Biochemist: The target is an EthD domain-containing protein from Rachicladosporium, possibly just one domain of it: MTNLELKDPKVSAPNSSSDGKIGQGLLKRRAGTSHEAFRQYYIEHHGPVALPWCFAMNVKYYAQIHKPLRWANDAVREKYSQTTDLEQWDAVAKMLFPINFDFAEWFASSSVGKRYFQDVILPDERRFLLSNAMEHLQGVDAGSVVGDRVVLIADGKAAVDFQQWEKLFDATE

The starting binder is a nanobody, numbered sequentially along its chain: QVQLVESGGGLVQAGGSLRLSCAASGFLFFPFYMYWYRQAPGKEREWVAAISLVDGSTEYADSVKGRFTISRDNAKNTVYLQMNSLKPEDTAVYYCYVNSFGQYWGQGTQVTVSA

What is the site like?

Structural biologist: It spans target strands carrying K21 to G25, F97 and L137 to G139, and helices carrying W53, F103, F117 and M134. Every structure and binding verdict here is computed, not measured. The starting nanobody has no reliable pose, and it is our first template, the best design so far, against which each round is judged.

Biochemist: Do G26P, F30Y and Y33W, all in CDR1, make it a weaker predicted binder?

Structural biologist: Yes, weaker. Proline restricts the backbone and the other edits enlarge aromatic side chains, but neither design docks convincingly, so contacts cannot explain the decline. The template stays.

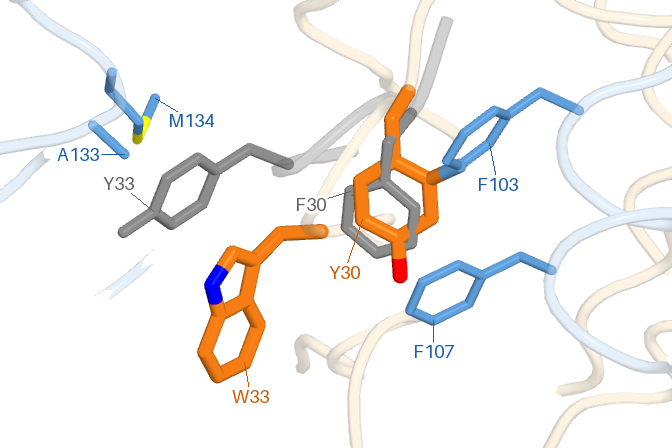
Binder edits F30Y and Y33W with target F103, F107, A133 and M134; in the close-ups, old side chains are gray, new ones orange and target residues blue. Only one of the repeated predictions is pictured each time, with dashes for its possible hydrogen bonds; a bond that most other predictions lack is treated as absent in the text.

Biochemist: Is F32Y, also in CDR1, predicted to strengthen or weaken binding?

Structural biologist: To strengthen it greatly. A credible pose emerges, with binder Y32 against target F117, E125, H136 and L137 and hydrogen bonded to E125. The added hydroxyl plausibly helps by giving an otherwise greasy ring a polar partner. This becomes the template.

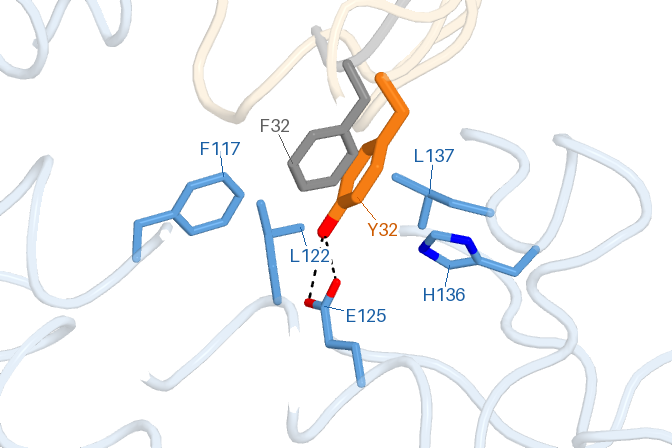
Binder edit F32Y with target F117, L122, E125, H136 and L137.

Biochemist: True or false: F29A in CDR1, L53V in CDR2 and F101T in CDR3 together change predicted binding very little.

Structural biologist: False; it improves, and the pose shifts. Binder residue 29 trades target W53 for target F97 and F101, and binder V53 reaches target F103 and A104, where leucine had no steady contact. Binder F101 covered a strand surface including target G23 to G25, F97 and L137; threonine only grazes its edge. Binder F30 now occupies much of that surface, and binder F27 gains target K21 to G23, though some backbone hydrogen bonds go. Smaller side chains may let CDR1 settle differently, but no single edit can take the credit. All three carry forward.

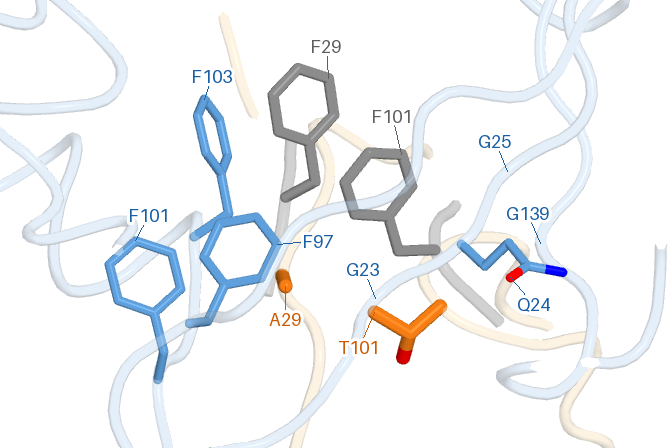
Binder edits F101T and F29A with target G23 to G25, F97, F101, F103 and G139.

Biochemist: Does F27Y in CDR1 weaken predicted binding?

Structural biologist: Yes, severely. The phenylalanine lies against target K21, I22, G23 and F97, whereas tyrosine leaves them for target N100. Binder Q1 also loses its hydrogen bond to target K21. That snug, largely nonpolar spot probably cannot accommodate a hydroxyl, so the template keeps F27.

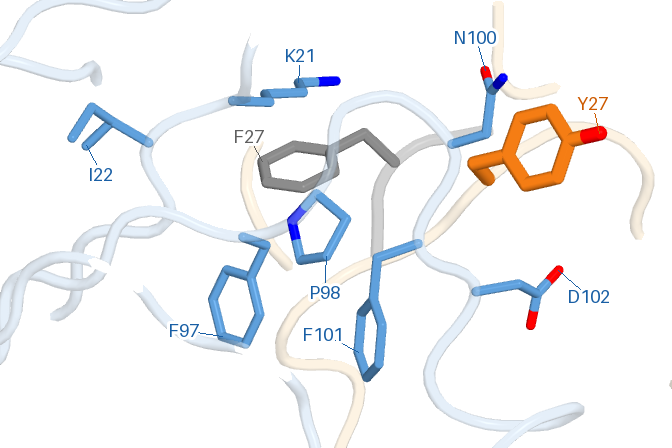
Binder edit F27Y with target K21, I22, F97 and N100.

Biochemist: Should we expect E59F in CDR2 to strengthen or weaken binding?

Structural biologist: Neither; predicted binding stays about the same. Glutamate and phenylalanine both rest on target M134, while binder V53 slips off target A104. A ring suits methionine in principle but brings no evident benefit here. The template is unchanged.

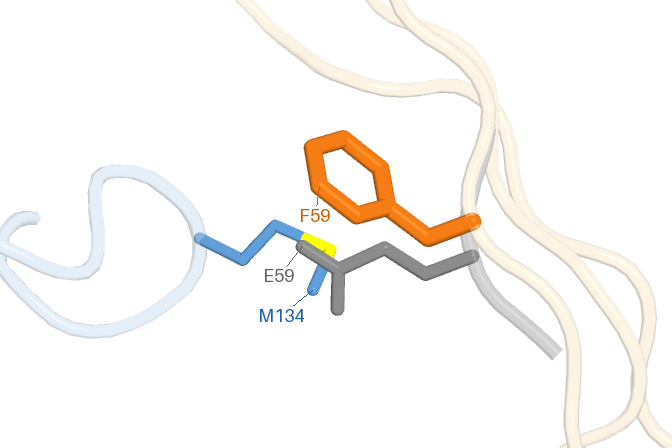
Binder edit E59F with target M134.

Biochemist: True or false: A29W and F30G in CDR1, with T101F in CDR3, make little difference to predicted binding.

Structural biologist: False; it deteriorates sharply, and no reliable pose remains. In the template, binder A29 touches target F97 and F101, binder F30 covers target G23 to G25, F97 and L137, and binder T101 barely reaches the target. Removing the ring at 30 while adding bulk elsewhere could disrupt that fit, though the effects cannot be separated. None is kept.

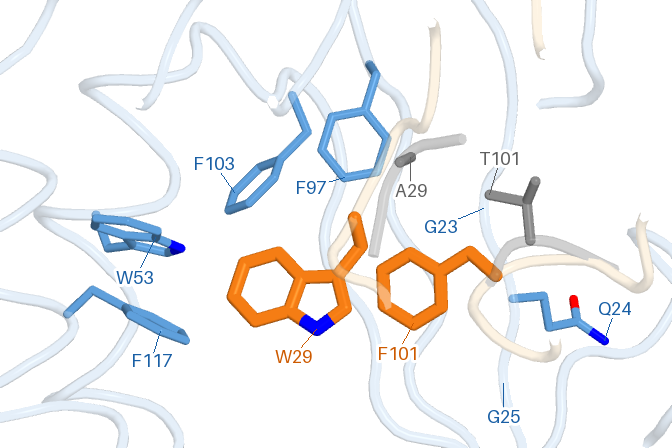
Binder edits T101F and A29W with target G23 to G25, W53, F97, F103 and F117.

Biochemist: Do F30W and P31S in CDR1, plus S100L in CDR3, give a weaker predicted binder?

Structural biologist: Yes, far weaker, with no trustworthy pose. The edits enlarge the ring lying on the target strands, replace a rigid proline resting on target F103, and put a greasy side chain where the binder backbone hydrogen bonds to target G139. Any of these could be responsible, and the template stands.

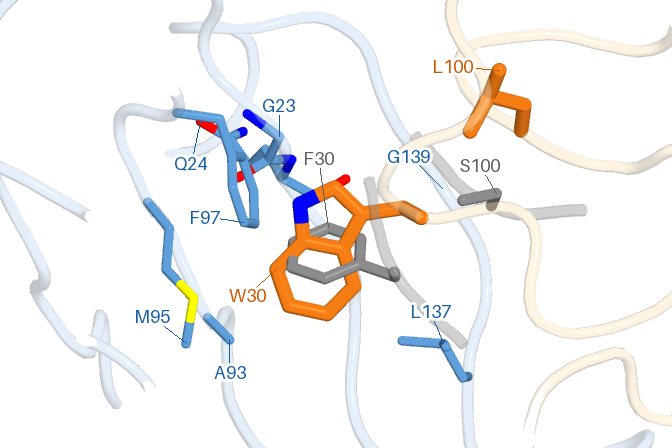
Binder edits F30W and S100L with target G23, Q24, M95, F97, L137 and G139.

Biochemist: Are L28N and F30Y in CDR1, with G102L in CDR3, predicted to strengthen or weaken binding?

Structural biologist: To weaken it greatly; the variant cannot be placed with confidence. In the template, binder L28 makes a backbone hydrogen bond with target F103, binder F30 lies on the strands, and binder G102 brushes target G139 and V140. A hydroxyl at 30 or bulk at 102 might interfere, but this round cannot tell us which edit matters. All are dropped.

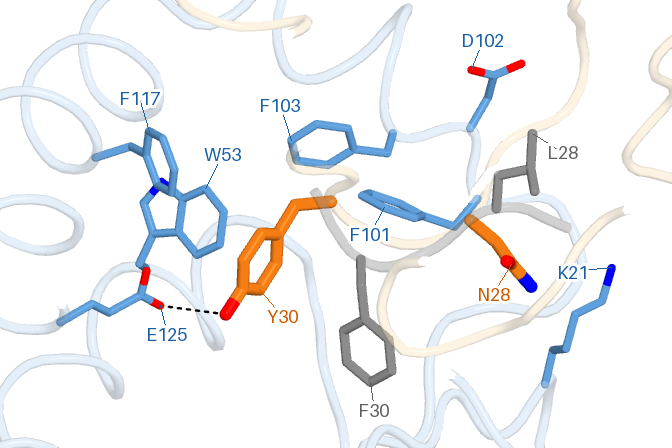
Binder edits F30Y and L28N with target K21, W53, F101, D102, F103, F117 and E125.

Biochemist: True or false: G102P in CDR3 leaves predicted binding much as it is.

Structural biologist: False; it declines. Like glycine, proline makes only glancing contact, now with target Y80, G139 and D141. Elsewhere, binder F30 exchanges target L137 for M95, and binder Q1 loses its bond to target K21. The loop may need glycine's small size or backbone freedom, so G102 stays.

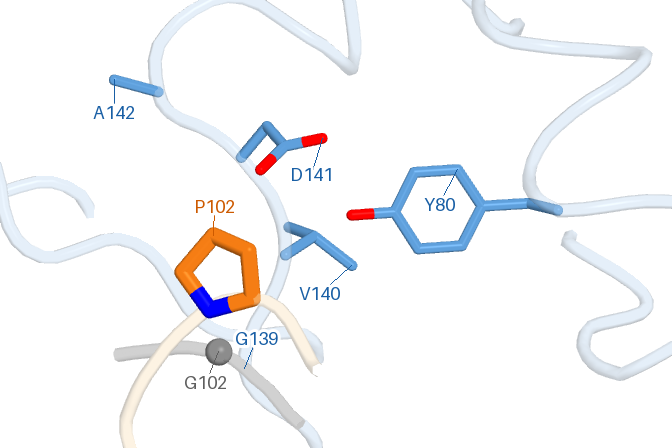
Binder edit G102P with target Y80 and G139 to A142.

Biochemist: Does E59V in CDR2 make the predicted binding weaker?

Structural biologist: No, it is essentially unchanged. The shorter valine has no steady hold on target M134, and binder Q1 again lets go of target K21. Neither contact seems to count for much. We keep the template.

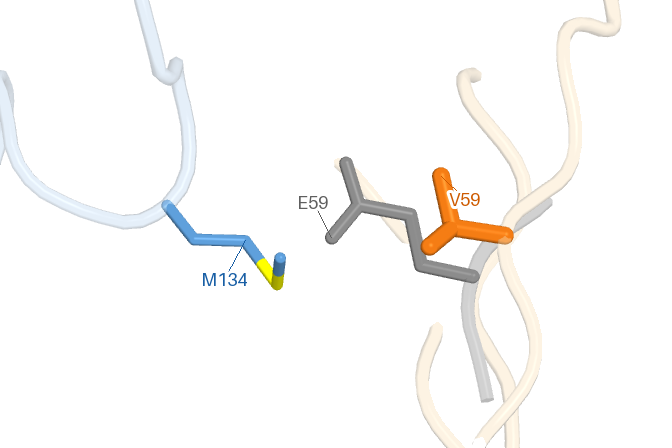
Binder edit E59V with target M134.

Biochemist: Is G102I in CDR3 predicted to strengthen or weaken binding?

Structural biologist: To weaken it drastically. Glycine just skims target G139 and V140, yet with isoleucine there is no dependable pose. Together with the proline result, this suggests that a side chain here crowds the interface or distorts the loop. Glycine remains.

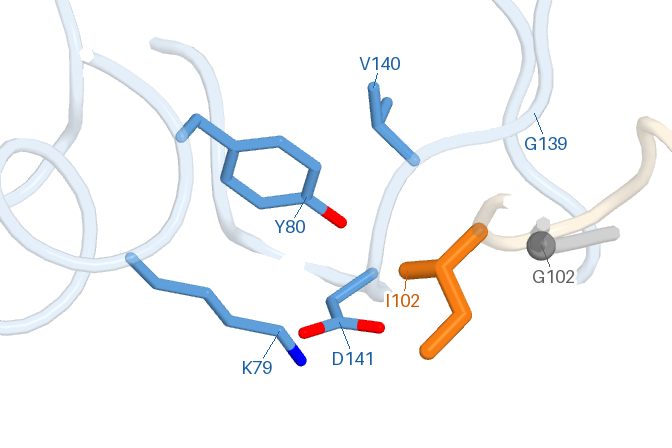
Binder edit G102I with target K79, Y80 and G139 to D141.

Biochemist: True or false: S100D in CDR3 has little effect on predicted binding.

Structural biologist: False; it improves greatly. Serine and aspartate make the same backbone hydrogen bond with target G139. Binder Y32, in the shifted pose, moves from target A104 to F103, and binder Q1 loses target K21. Those contacts do not explain so large a gain. Aspartate might steady the loop, but that is conjecture. This is the new template.

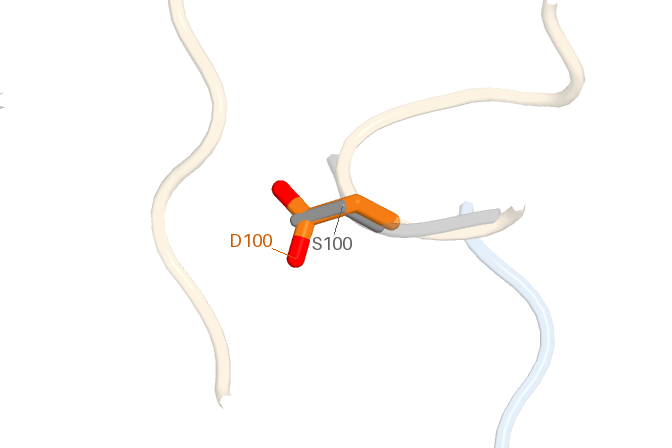
Binder edit S100D, with no target residue near enough to be drawn.

Biochemist: Does A29W on its own weaken predicted binding?

Structural biologist: Yes, by a wide margin. Alanine touches target F97, and tryptophan adds target G23 and M95. However, binder F30 loses target G23 and Q24, and binder F27 loses target I22. The big ring appears to displace its neighbours, so one residue gains contacts at the loop's expense. A29 stays.

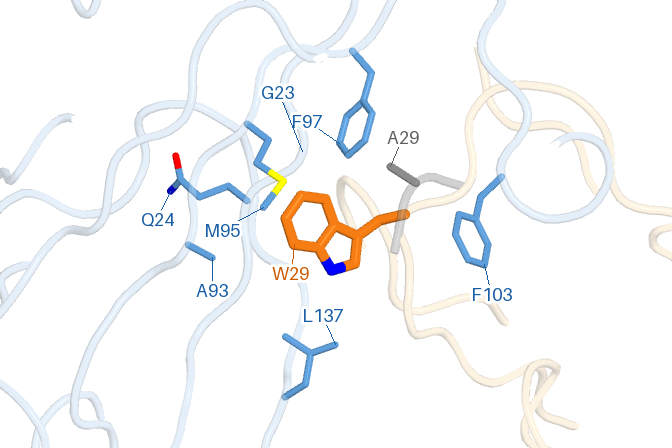
Binder edit A29W with target G23, Q24, M95, F97 and L137.

Biochemist: Are L28F and Y33D in CDR1, with N99Y in CDR3, expected to strengthen or weaken binding?

Structural biologist: To weaken it greatly, leaving no convincing pose. In the template, binder L28 bonds through its backbone to target F103, binder Y33 rests on target A133 and M134, and binder N99 hydrogen bonds to the backbone of target L137 and G139. Putting a charge on that nonpolar patch or removing the amide could each be costly, but neither is isolated. The template holds.

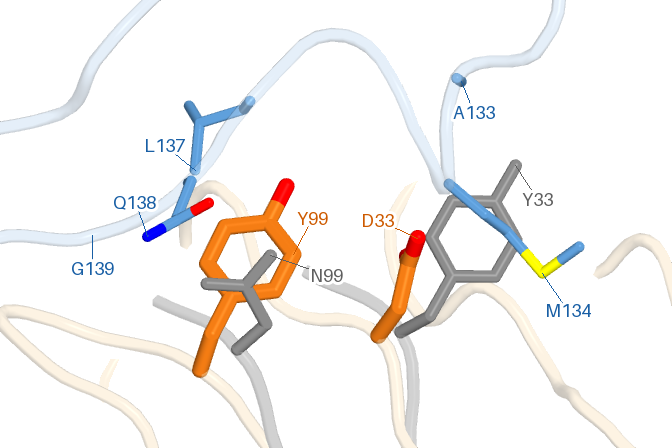
Binder edits N99Y and Y33D, laid onto the earlier design's pose, with target A133, M134 and L137 to G139.

Biochemist: True or false: P31T in CDR1 hardly alters predicted binding.

Structural biologist: False; it worsens. Proline nestles against target W53, F103 and F117, while threonine only grazes F103. Binder Q103 also loses its hydrogen bond to the backbone of target G139. Proline's compact ring probably suits this aromatic cluster and helps hold CDR1 in shape, and it is retained.

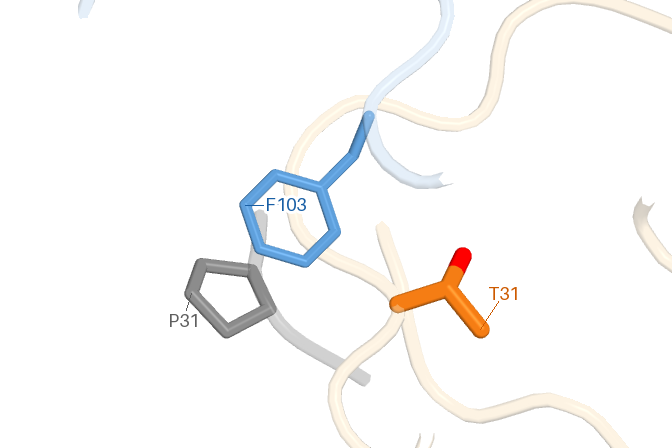
Binder edit P31T with target F103, the old binder laid onto the new pose.

Biochemist: Do A29I and Y33F in CDR1, with D100S in CDR3, make a weaker predicted binder?

Structural biologist: Yes, much weaker, with no reliable pose. The edits add bulk beside target F97, remove the hydroxyl from the ring on target A133 and M134, and undo the aspartate gain. That reversal probably contributes, but the individual shares are unknown. The template is unchanged.

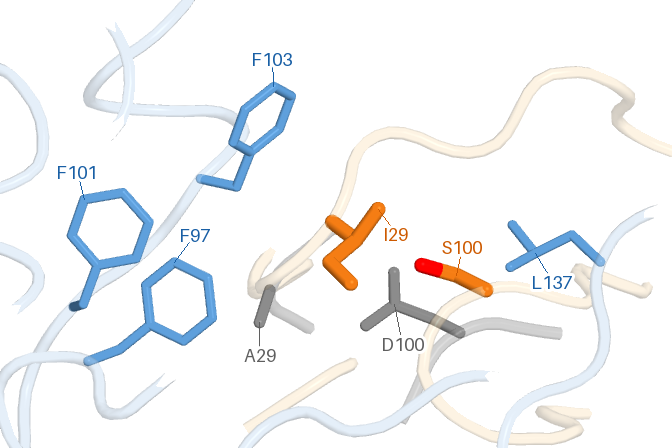
Binder edits A29I and D100S with target F97, F101, F103 and L137.

Biochemist: Is E59R in CDR2 predicted to strengthen or weaken binding?

Structural biologist: Neither; it stays about level. Arginine rests on target M134 as glutamate does, though binder Q103 loses its bond to target G139. With charge reversal, a ring and a short branch all tolerated, this position looks peripheral. E59 stays.

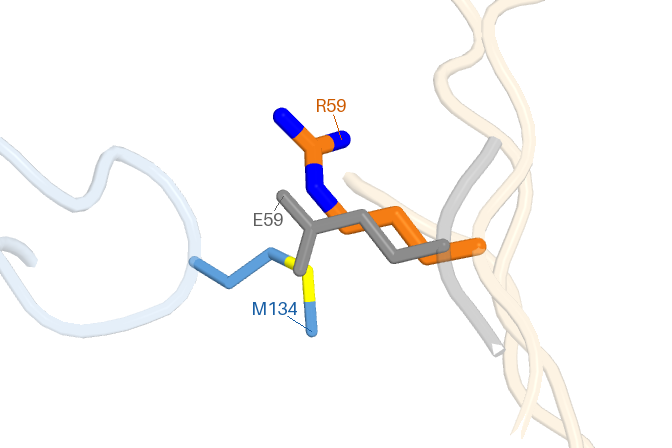
Binder edit E59R with target M134.

Biochemist: Which design is best overall?

Structural biologist: The one carrying F29A, F32Y, L53V, S100D and F101T, which has a confident modelled interface and is predicted to bind far better than the start: QVQLVESGGGLVQAGGSLRLSCAASGFLAFPYYMYWYRQAPGKEREWVAAISVVDGSTEYADSVKGRFTISRDNAKNTVYLQMNSLKPEDTAVYYCYVNDTGQYWGQGTQVTVSA

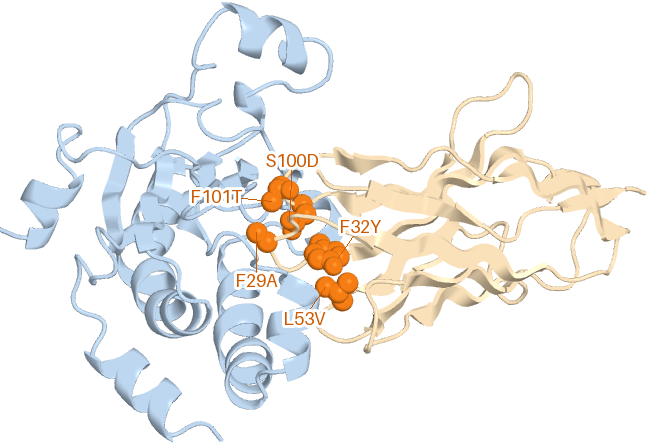
The final complex, with the target pale blue, the binder pale orange and side chains that differ from the start as orange spheres.

Biochemist: So what does this target want from a binder?

Structural biologist: The predictions favor a closely fitted, largely nonpolar CDR1. Binder F27 and F30 lie on the strands around target G23 and F97, with a small residue at 29. Binder P31 meets target W53, F103 and F117. Tyrosine is favored at binder 32, although it ends up against target F103 without its early bond to E125. Binder V53 and V54 also cover target F103, and binder Y33 and Y35 cover target M134, though their individual contributions are untested.

In CDR3, the predictions favor aspartate at 100 and glycine at 102, with binder N99, D100 and Q103 hydrogen bonding to the target backbone around G139. Binder position 59 is permissive. The binder changes to avoid are a hydroxyl at 27, tryptophan at 29, threonine in place of P31, and proline or isoleucine at 102.